# Designing a minibinder for a sigma factor

The target is a sigma-70 family RNA polymerase sigma factor from Acetobacteraceae.

Target sequence: MPDLRAFARFLSRDPAVADDLVQDTLLRALRNEGQWQPGTSLKAWTFSILRNAWFENRRRAAAHQRALDHVNVEEGIPAGQEYRMEMIGLARAMSGLPRDQQEALVLVGALGFSSEDAARVAGVQVGTLKARVSRARRALAARYDAGIREEVSEPAGSK

Starting binder sequence: SMKESFEKIKNAPDPQKALEELYEKMMEEYRKKAEEDDDDGDAALLYIYIHLYYFFLSNILFGQ

All structures and binding effects here are predicted by computation, not measured in a laboratory.

## Round 1: M2P+F55Y

Q: Binder M2 touches target E86, Y144, I148 and E151, while binder F55 meets target L105, G109 and R137. What do proline and tyrosine do here?

A: Predicted affinity increases, and this design becomes the template for further replacements. The proline keeps target E86 and I148; the tyrosine keeps G109 and R137. Proline may steady the start of helix 1, and a hydroxyl may suit the arginine's polar surroundings.

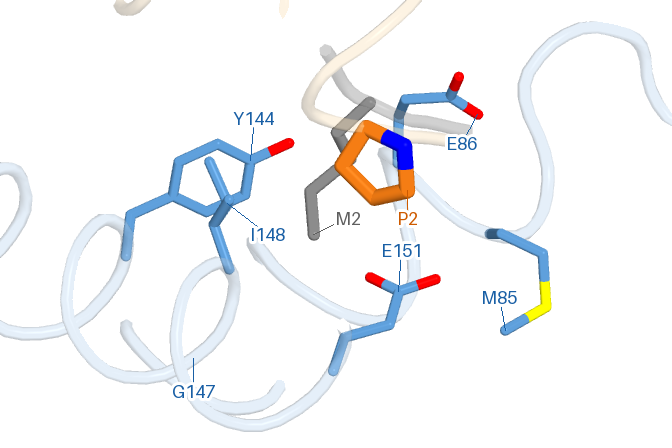
M2P near target E86, Y144 and I148, with the old side chain gray, the new one orange and target residues blue. Here and below, any dashes link polar atoms that lie close in one sampled model; the discussion ignores those that don't recur across predictions.

## Round 2: L52Y+N59R

Q: Binder L52 nestles against target M94, L105, V106 and A110, and binder N59 grazes target R137. How do larger residues fare?

A: Predicted affinity falls sharply, so the template stands. The tyrosine gains target L90 but loses A110, perhaps crowding a hydrophobic pocket. The arginine brings a like charge, probably repulsive, to target R137.

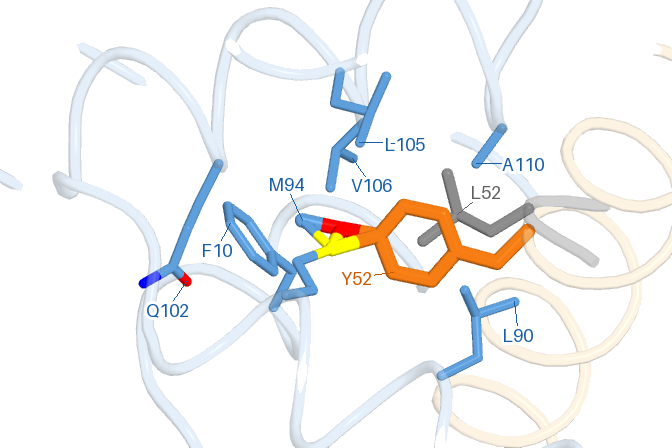
L52Y among target L90, M94, L105 and V106.

## Round 3: I48N+N59Y

Q: Binder I48 contacts target A6, V106, A110 and L111; binder N59 only brushes target R137. What follows from asparagine and tyrosine?

A: The pair is predicted to boost binding and joins the template. The asparagine gives up hydrophobic contacts but hydrogen-bonds to the target's A6 backbone. The tyrosine lies against target R137, where an aromatic ring plausibly suits the flat, charged group.

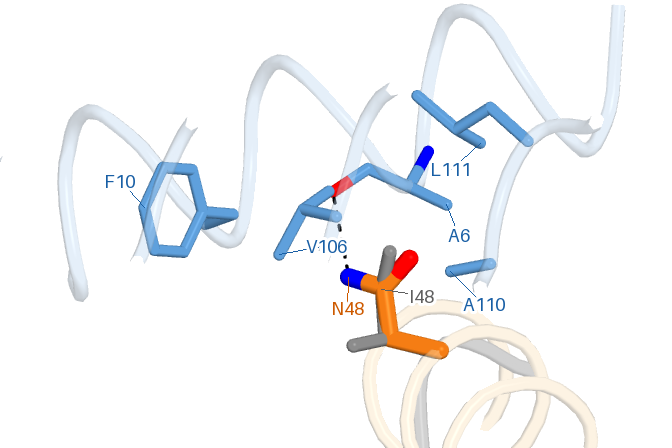
I48N near target A6, V106, A110 and L111.

## Round 4: A34R+L45R+F56L

Q: Binder A34 has no stable partner, L45 touches target R9 and G76, and F56 meets target L140, A141 and Y144. What happens when all three change?

A: The replacements are predicted to be tolerated, without gain, and are not kept. Binder R45 hydrogen-bonds to the target's E75 backbone, possibly offsetting repulsion from target R9. Binder L56 retains the ring's partners, and R34 skims target P2.

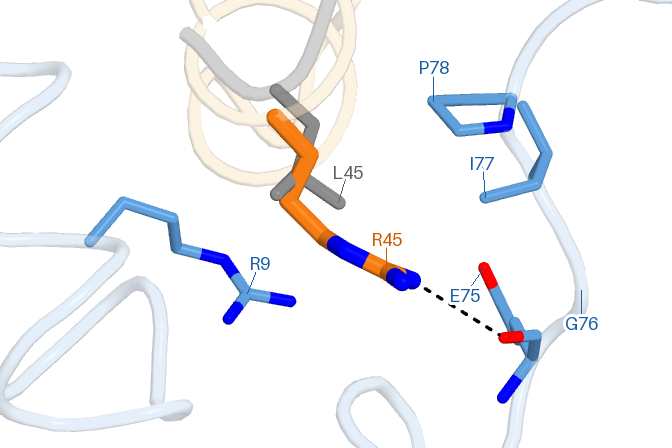
L45R beside target R9, E75 and P78.

## Round 5: S5K+A44Y+L45Q

Q: Binder S5 hydrogen-bonds to target E86, A44 touches target R5 and R9, and L45 meets target R9 and G76. Does the interface welcome these polar side chains?

A: Predicted affinity is much lower, and the template stays. Yet the lysine forms a salt bridge with target E86, the tyrosine hydrogen-bonds to target R5, and the glutamine keeps leucine's partners. These contacts leave the drop unexplained.

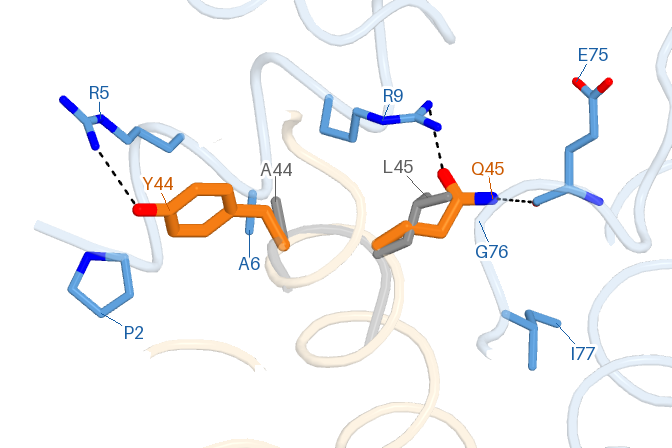
A44Y+L45Q near target R5, A6, R9 and G76.

## Round 6: M26V+I60V

Q: Binder M26 reaches target Y83 and M87, while binder I60 grazes target A141. What comes of shortening both?

A: This is predicted to diminish binding and is set aside. Binder V26 keeps only target Y83, and V60 has no lasting contact. Valine may simply lack the reach.

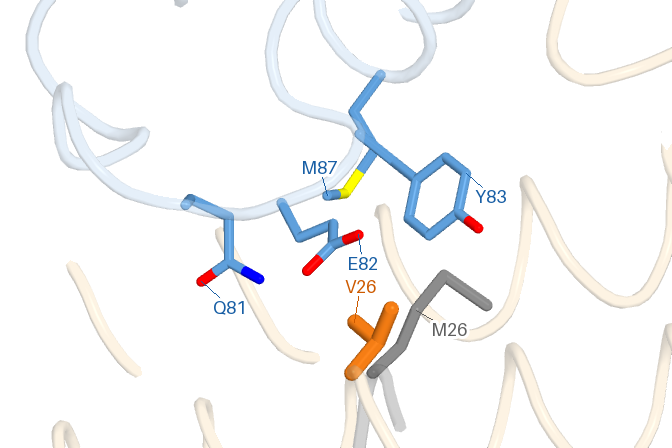
M26V near target Y83 and M87.

## Round 7: Y49K+Q64R

Q: Binder Y49 lies against target I77, M87, L90 and A91; binder Q64 brushes target R137. How do positive charges fare here?

A: Predicted affinity decreases, leaving the template unchanged. The lysine hydrogen-bonds to the backbone of target V73 and E75, and binder R64's backbone bonds to target R137. These bonds probably cannot repay the lost packing on target M87, L90 and A91.

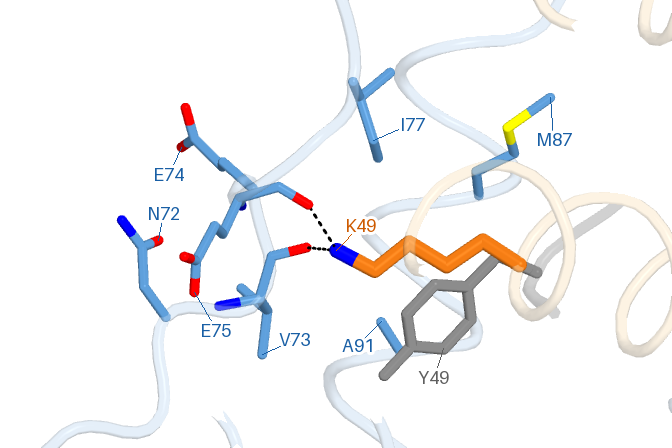
Y49K among target V73, E75, I77 and M87.

## Round 8: Y30I+D40N+I60F

Q: Binder Y30 skims target P2, D40 has no steady partner, and I60 grazes target A141. Do these peripheral changes matter?

A: They are predicted to be damaging and are dropped. The phenylalanine gains packing on target A141 and D145, while the other replacements make only glancing contacts. Binder Y47 loses target A6, but no cause is clear.

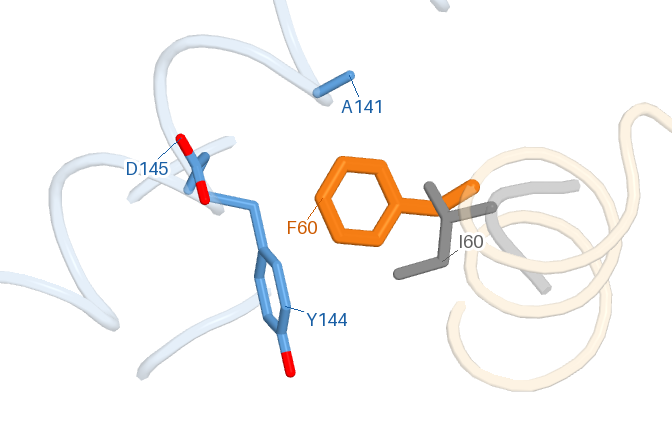
I60F beside target A141, Y144 and D145.

## Round 9: N48W+Y59E

Q: Binder N48 bonds to the target's A6 backbone, and binder Y59 rests on target R137. What do tryptophan and glutamate bring?

A: Predicted affinity falls steeply, and the template remains. The model cannot place the binder reliably, so new contacts are unknown. Tryptophan may be too bulky, or glutamate's opposite charge may be a poor substitute for ring packing.

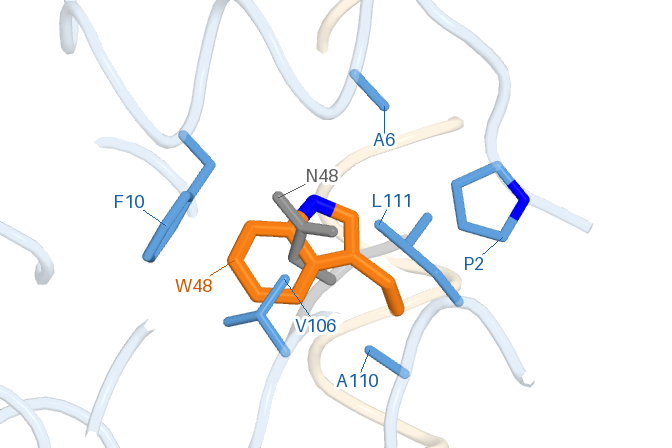
N48W with target A6, F10, V106 and A110.

## Round 10: L22F+L46F

Q: Binder L22 touches target Y83, and binder L46 touches target Q81 and M87. How do aromatic rings compare?

A: Predicted affinity is lower, so both leucines stay. The rings reach the same partners, while binder Y49 loses target I77. The added bulk may disturb neighboring packing.

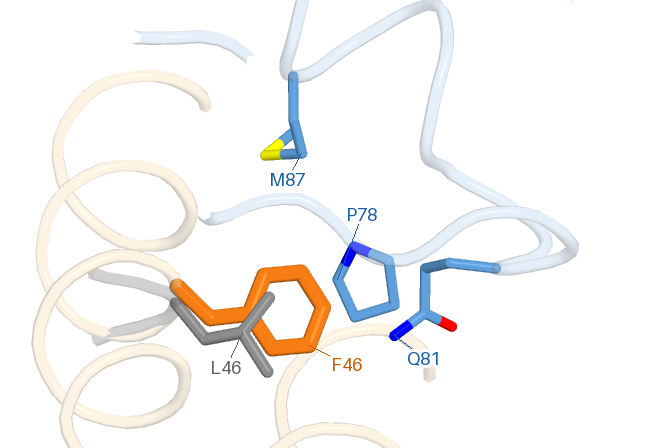
L46F near target P78, Q81 and M87.

## Round 11: L46F+F56M

Q: Binder L46 meets target Q81 and M87; binder F56 meets target L140, A141 and Y144. What if one gains a ring and the other loses one?

A: The combination is predicted to diminish binding and is not adopted. The phenylalanine adds target P78 and the methionine adds target L90, but binder Y47 loses target D3 and A6. Recurring in a weaker design makes L46F suspect, though unproven.

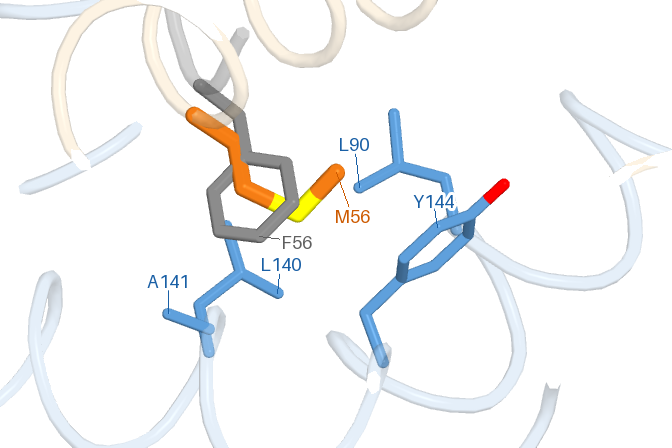
F56M among target L90, L140, A141 and Y144.

## Round 12: L45K+Y47L

Q: Binder L45 contacts target R9 and G76, and binder Y47 covers target P2, D3 and A6. What results from lysine and leucine?

A: Predicted affinity decreases greatly; the template holds. The lysine sits near the like charge of target R9, and the leucine makes no stable contact. Since round 4 tolerates a positive charge at binder position 45, losing the tyrosine seems the likelier cause.

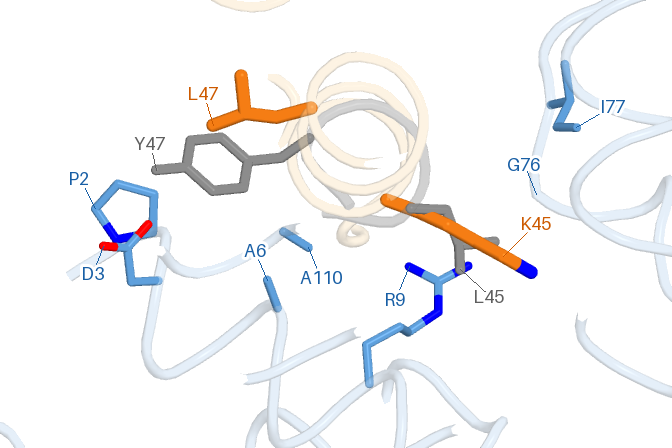
L45K+Y47L near target P2, D3, A6 and R9.

## Round 13: E29D+G41K+Y53F

Q: Binder E29 brushes target Q81, G41 skims target R9 and P15, and Y53 rests on target E86 and L90. Where does this trio lead?

A: Predicted affinity falls, and none is retained. Binder D29 bonds to the target's E82 backbone, K41's backbone bonds to target R9, and F53 adds target Y83 and M87. Losses elsewhere, including binder M26 against target Y83, may outweigh these gains.

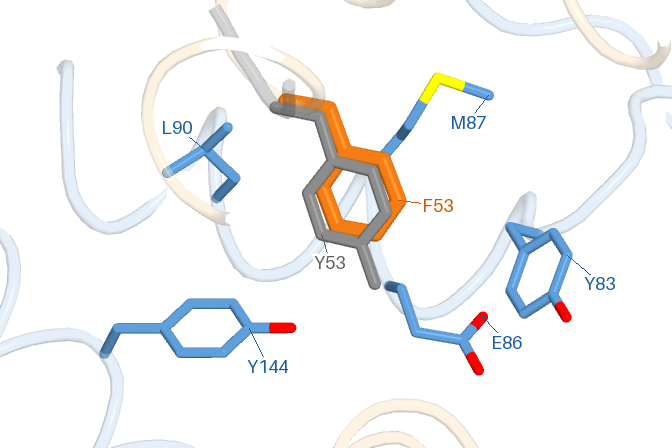
Y53F among target Y83, E86, M87 and L90.

## Round 14: F56L+Y59I

Q: Binder F56 touches target L140, A141 and Y144, and binder Y59 touches target R137. Can aliphatic side chains do the same work?

A: The pair is predicted to be damaging and is discarded, although both keep their partners. F56L appears in the neutral round 4, so suspicion falls on Y59I, which removes the ring beside the target's arginine.

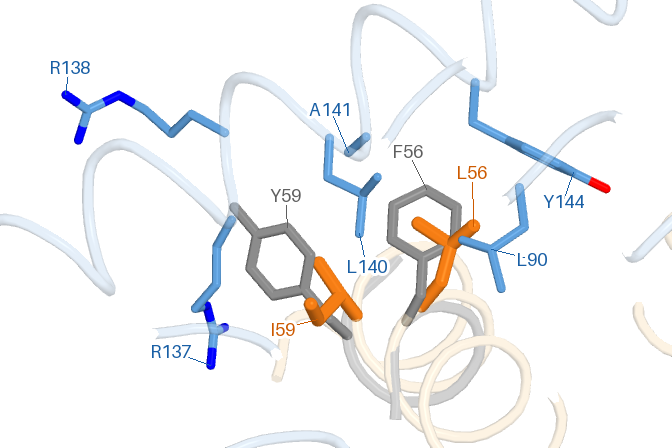
F56L+Y59I near target R137, L140, A141 and Y144.

## Round 15: H51Y+I60Q

Q: Binder H51 sits against target A110, while binder I60 grazes target A141. What do tyrosine and glutamine change?

A: Predicted affinity is far lower, and the template is kept. No trustworthy binding arrangement emerges. The larger ring might crowd target A110, but that remains conjecture.

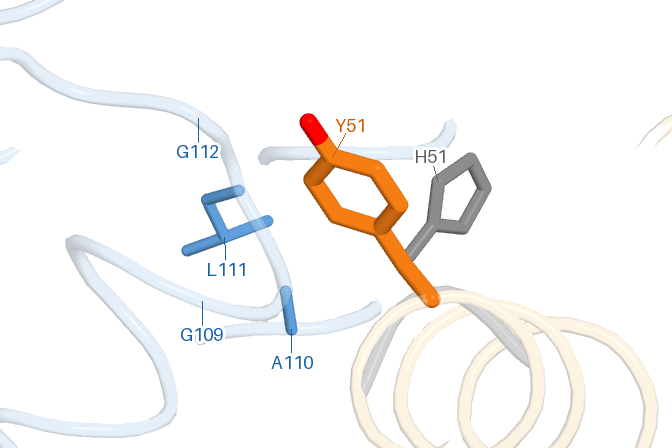
H51Y with target G109, A110 and L111.

## Round 16: F6V+A43V+F56L

Q: Binder F6 and A43 lack steady target contacts, and F56 meets target L140, A141 and Y144. How does this combination fare?

A: It is predicted to be advantageous and becomes the template. Binder L56 keeps those partners, V6 brushes target I148, and V43 stays off the target. Salt bridges appear from binder K25 to target E82 and binder D42 to target R9. Given F56L's mixed history, the valines may help indirectly by adjusting helix packing.

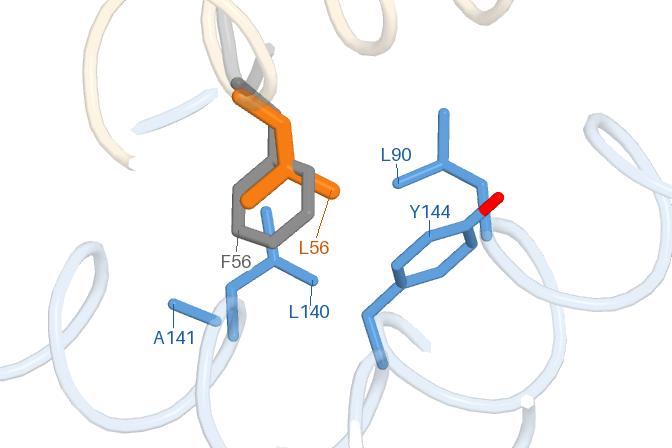
F56L near target L140, A141 and Y144.

## Round 17: P2I+I50M

Q: Binder P2 contacts target M85, E86 and I148, and binder I50 contacts target M87. What do isoleucine and methionine offer?

A: Predicted affinity decreases, so neither is carried forward. The methionine keeps target M87, but the isoleucine touches only target Y144, and binder S5 loses its hydrogen bond to target E86. Proline may position helix 1 better.

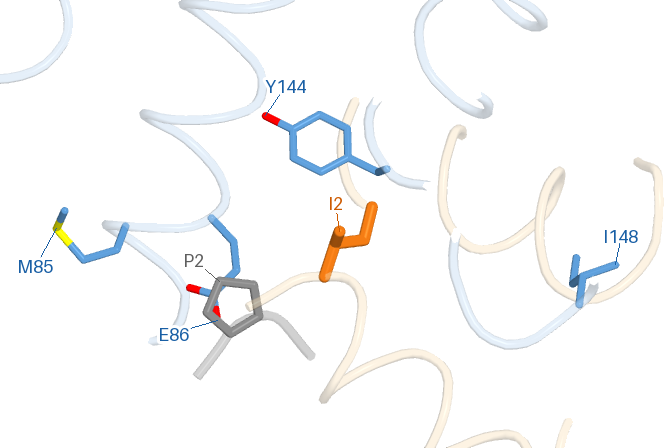
P2I near target M85, E86, Y144 and I148.

## Round 18: A44D+L46V

Q: Binder A44 lies against target R5 and R9, and binder L46 against target Q81. What is the effect of an acid and a shorter branch?

A: Predicted affinity is essentially unchanged, as is the template. The aspartate forms a salt bridge with target R5, perhaps offset by the like charge of nearby target D19. The valine touches target Q81 and M87.

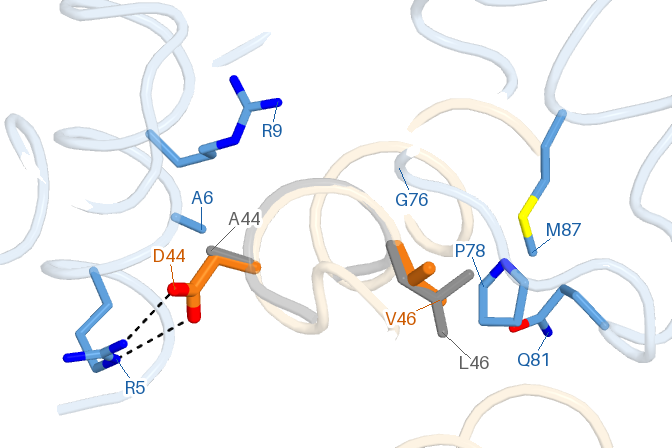
A44D+L46V near target R5, R9, Q81 and M87.

## Round 19: H51I+Y55M

Q: Binder H51 touches target A110, and binder Y55 touches target G109 and R137. What happens without these rings?

A: The change is predicted to diminish binding severely and is not kept. The isoleucine still meets target A110, but the methionine only skims its partners. Lost ring packing is a plausible cause, though histidine may matter too, given round 15.

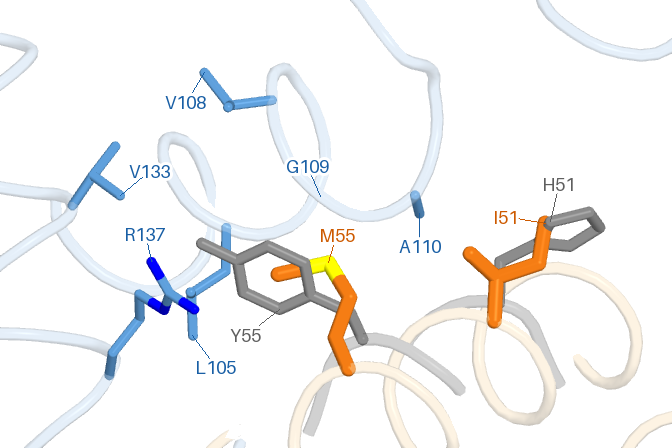
Y55M+H51I near target G109, A110 and R137.

## The resulting design

The best design is that of round 16, carrying M2P+F6V+A43V+I48N+F55Y+F56L+N59Y. Its predicted affinity is far higher than the starting binder's, and its interface is modelled with confidence.

Final binder sequence: SPKESVEKIKNAPDPQKALEELYEKMMEEYRKKAEEDDDDGDVALLYNYIHLYYYLLSYILFGQ

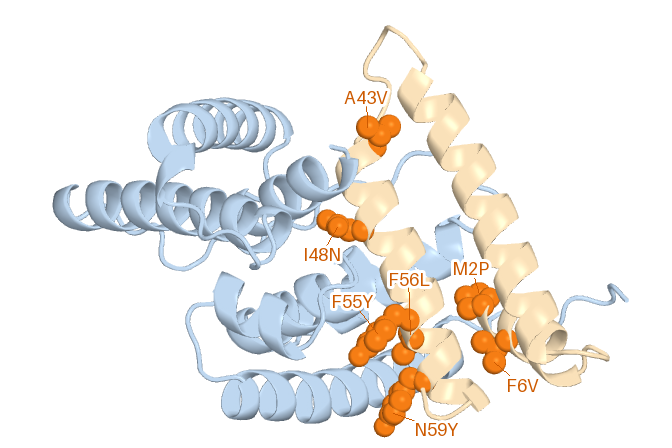
The final complex, with the target pale blue, the binder pale orange and changed side chains as orange spheres.

## What this target wants

Because replacements come in groups, preferences at single positions are inferences. The predictions favor an interface carried mainly by binder helix 3. Its hydrophobic center uses Y49 against target I77, L90 and A91, L52 against target M94, L105 and V106, and L56 against target L140, A141 and Y144.

Around that center, they favor rings: binder Y47 on target P2, D3 and A6, H51 on target A110, and Y55 and Y59 beside target R137. A compact, polar N48 reaches the target's A6 backbone. At the edges, binder P2 and S5 meet target E86, M26 meets target Y83, and K25 and D42 pair with the opposite charges of target E82 and R9.

The predictions discourage extra bulk at binder positions 46, 48, 51 and 52, charge at 49 or 59, and removing the rings at 47, 51, 55 and 59. An added contact or salt bridge does not by itself ensure higher predicted affinity.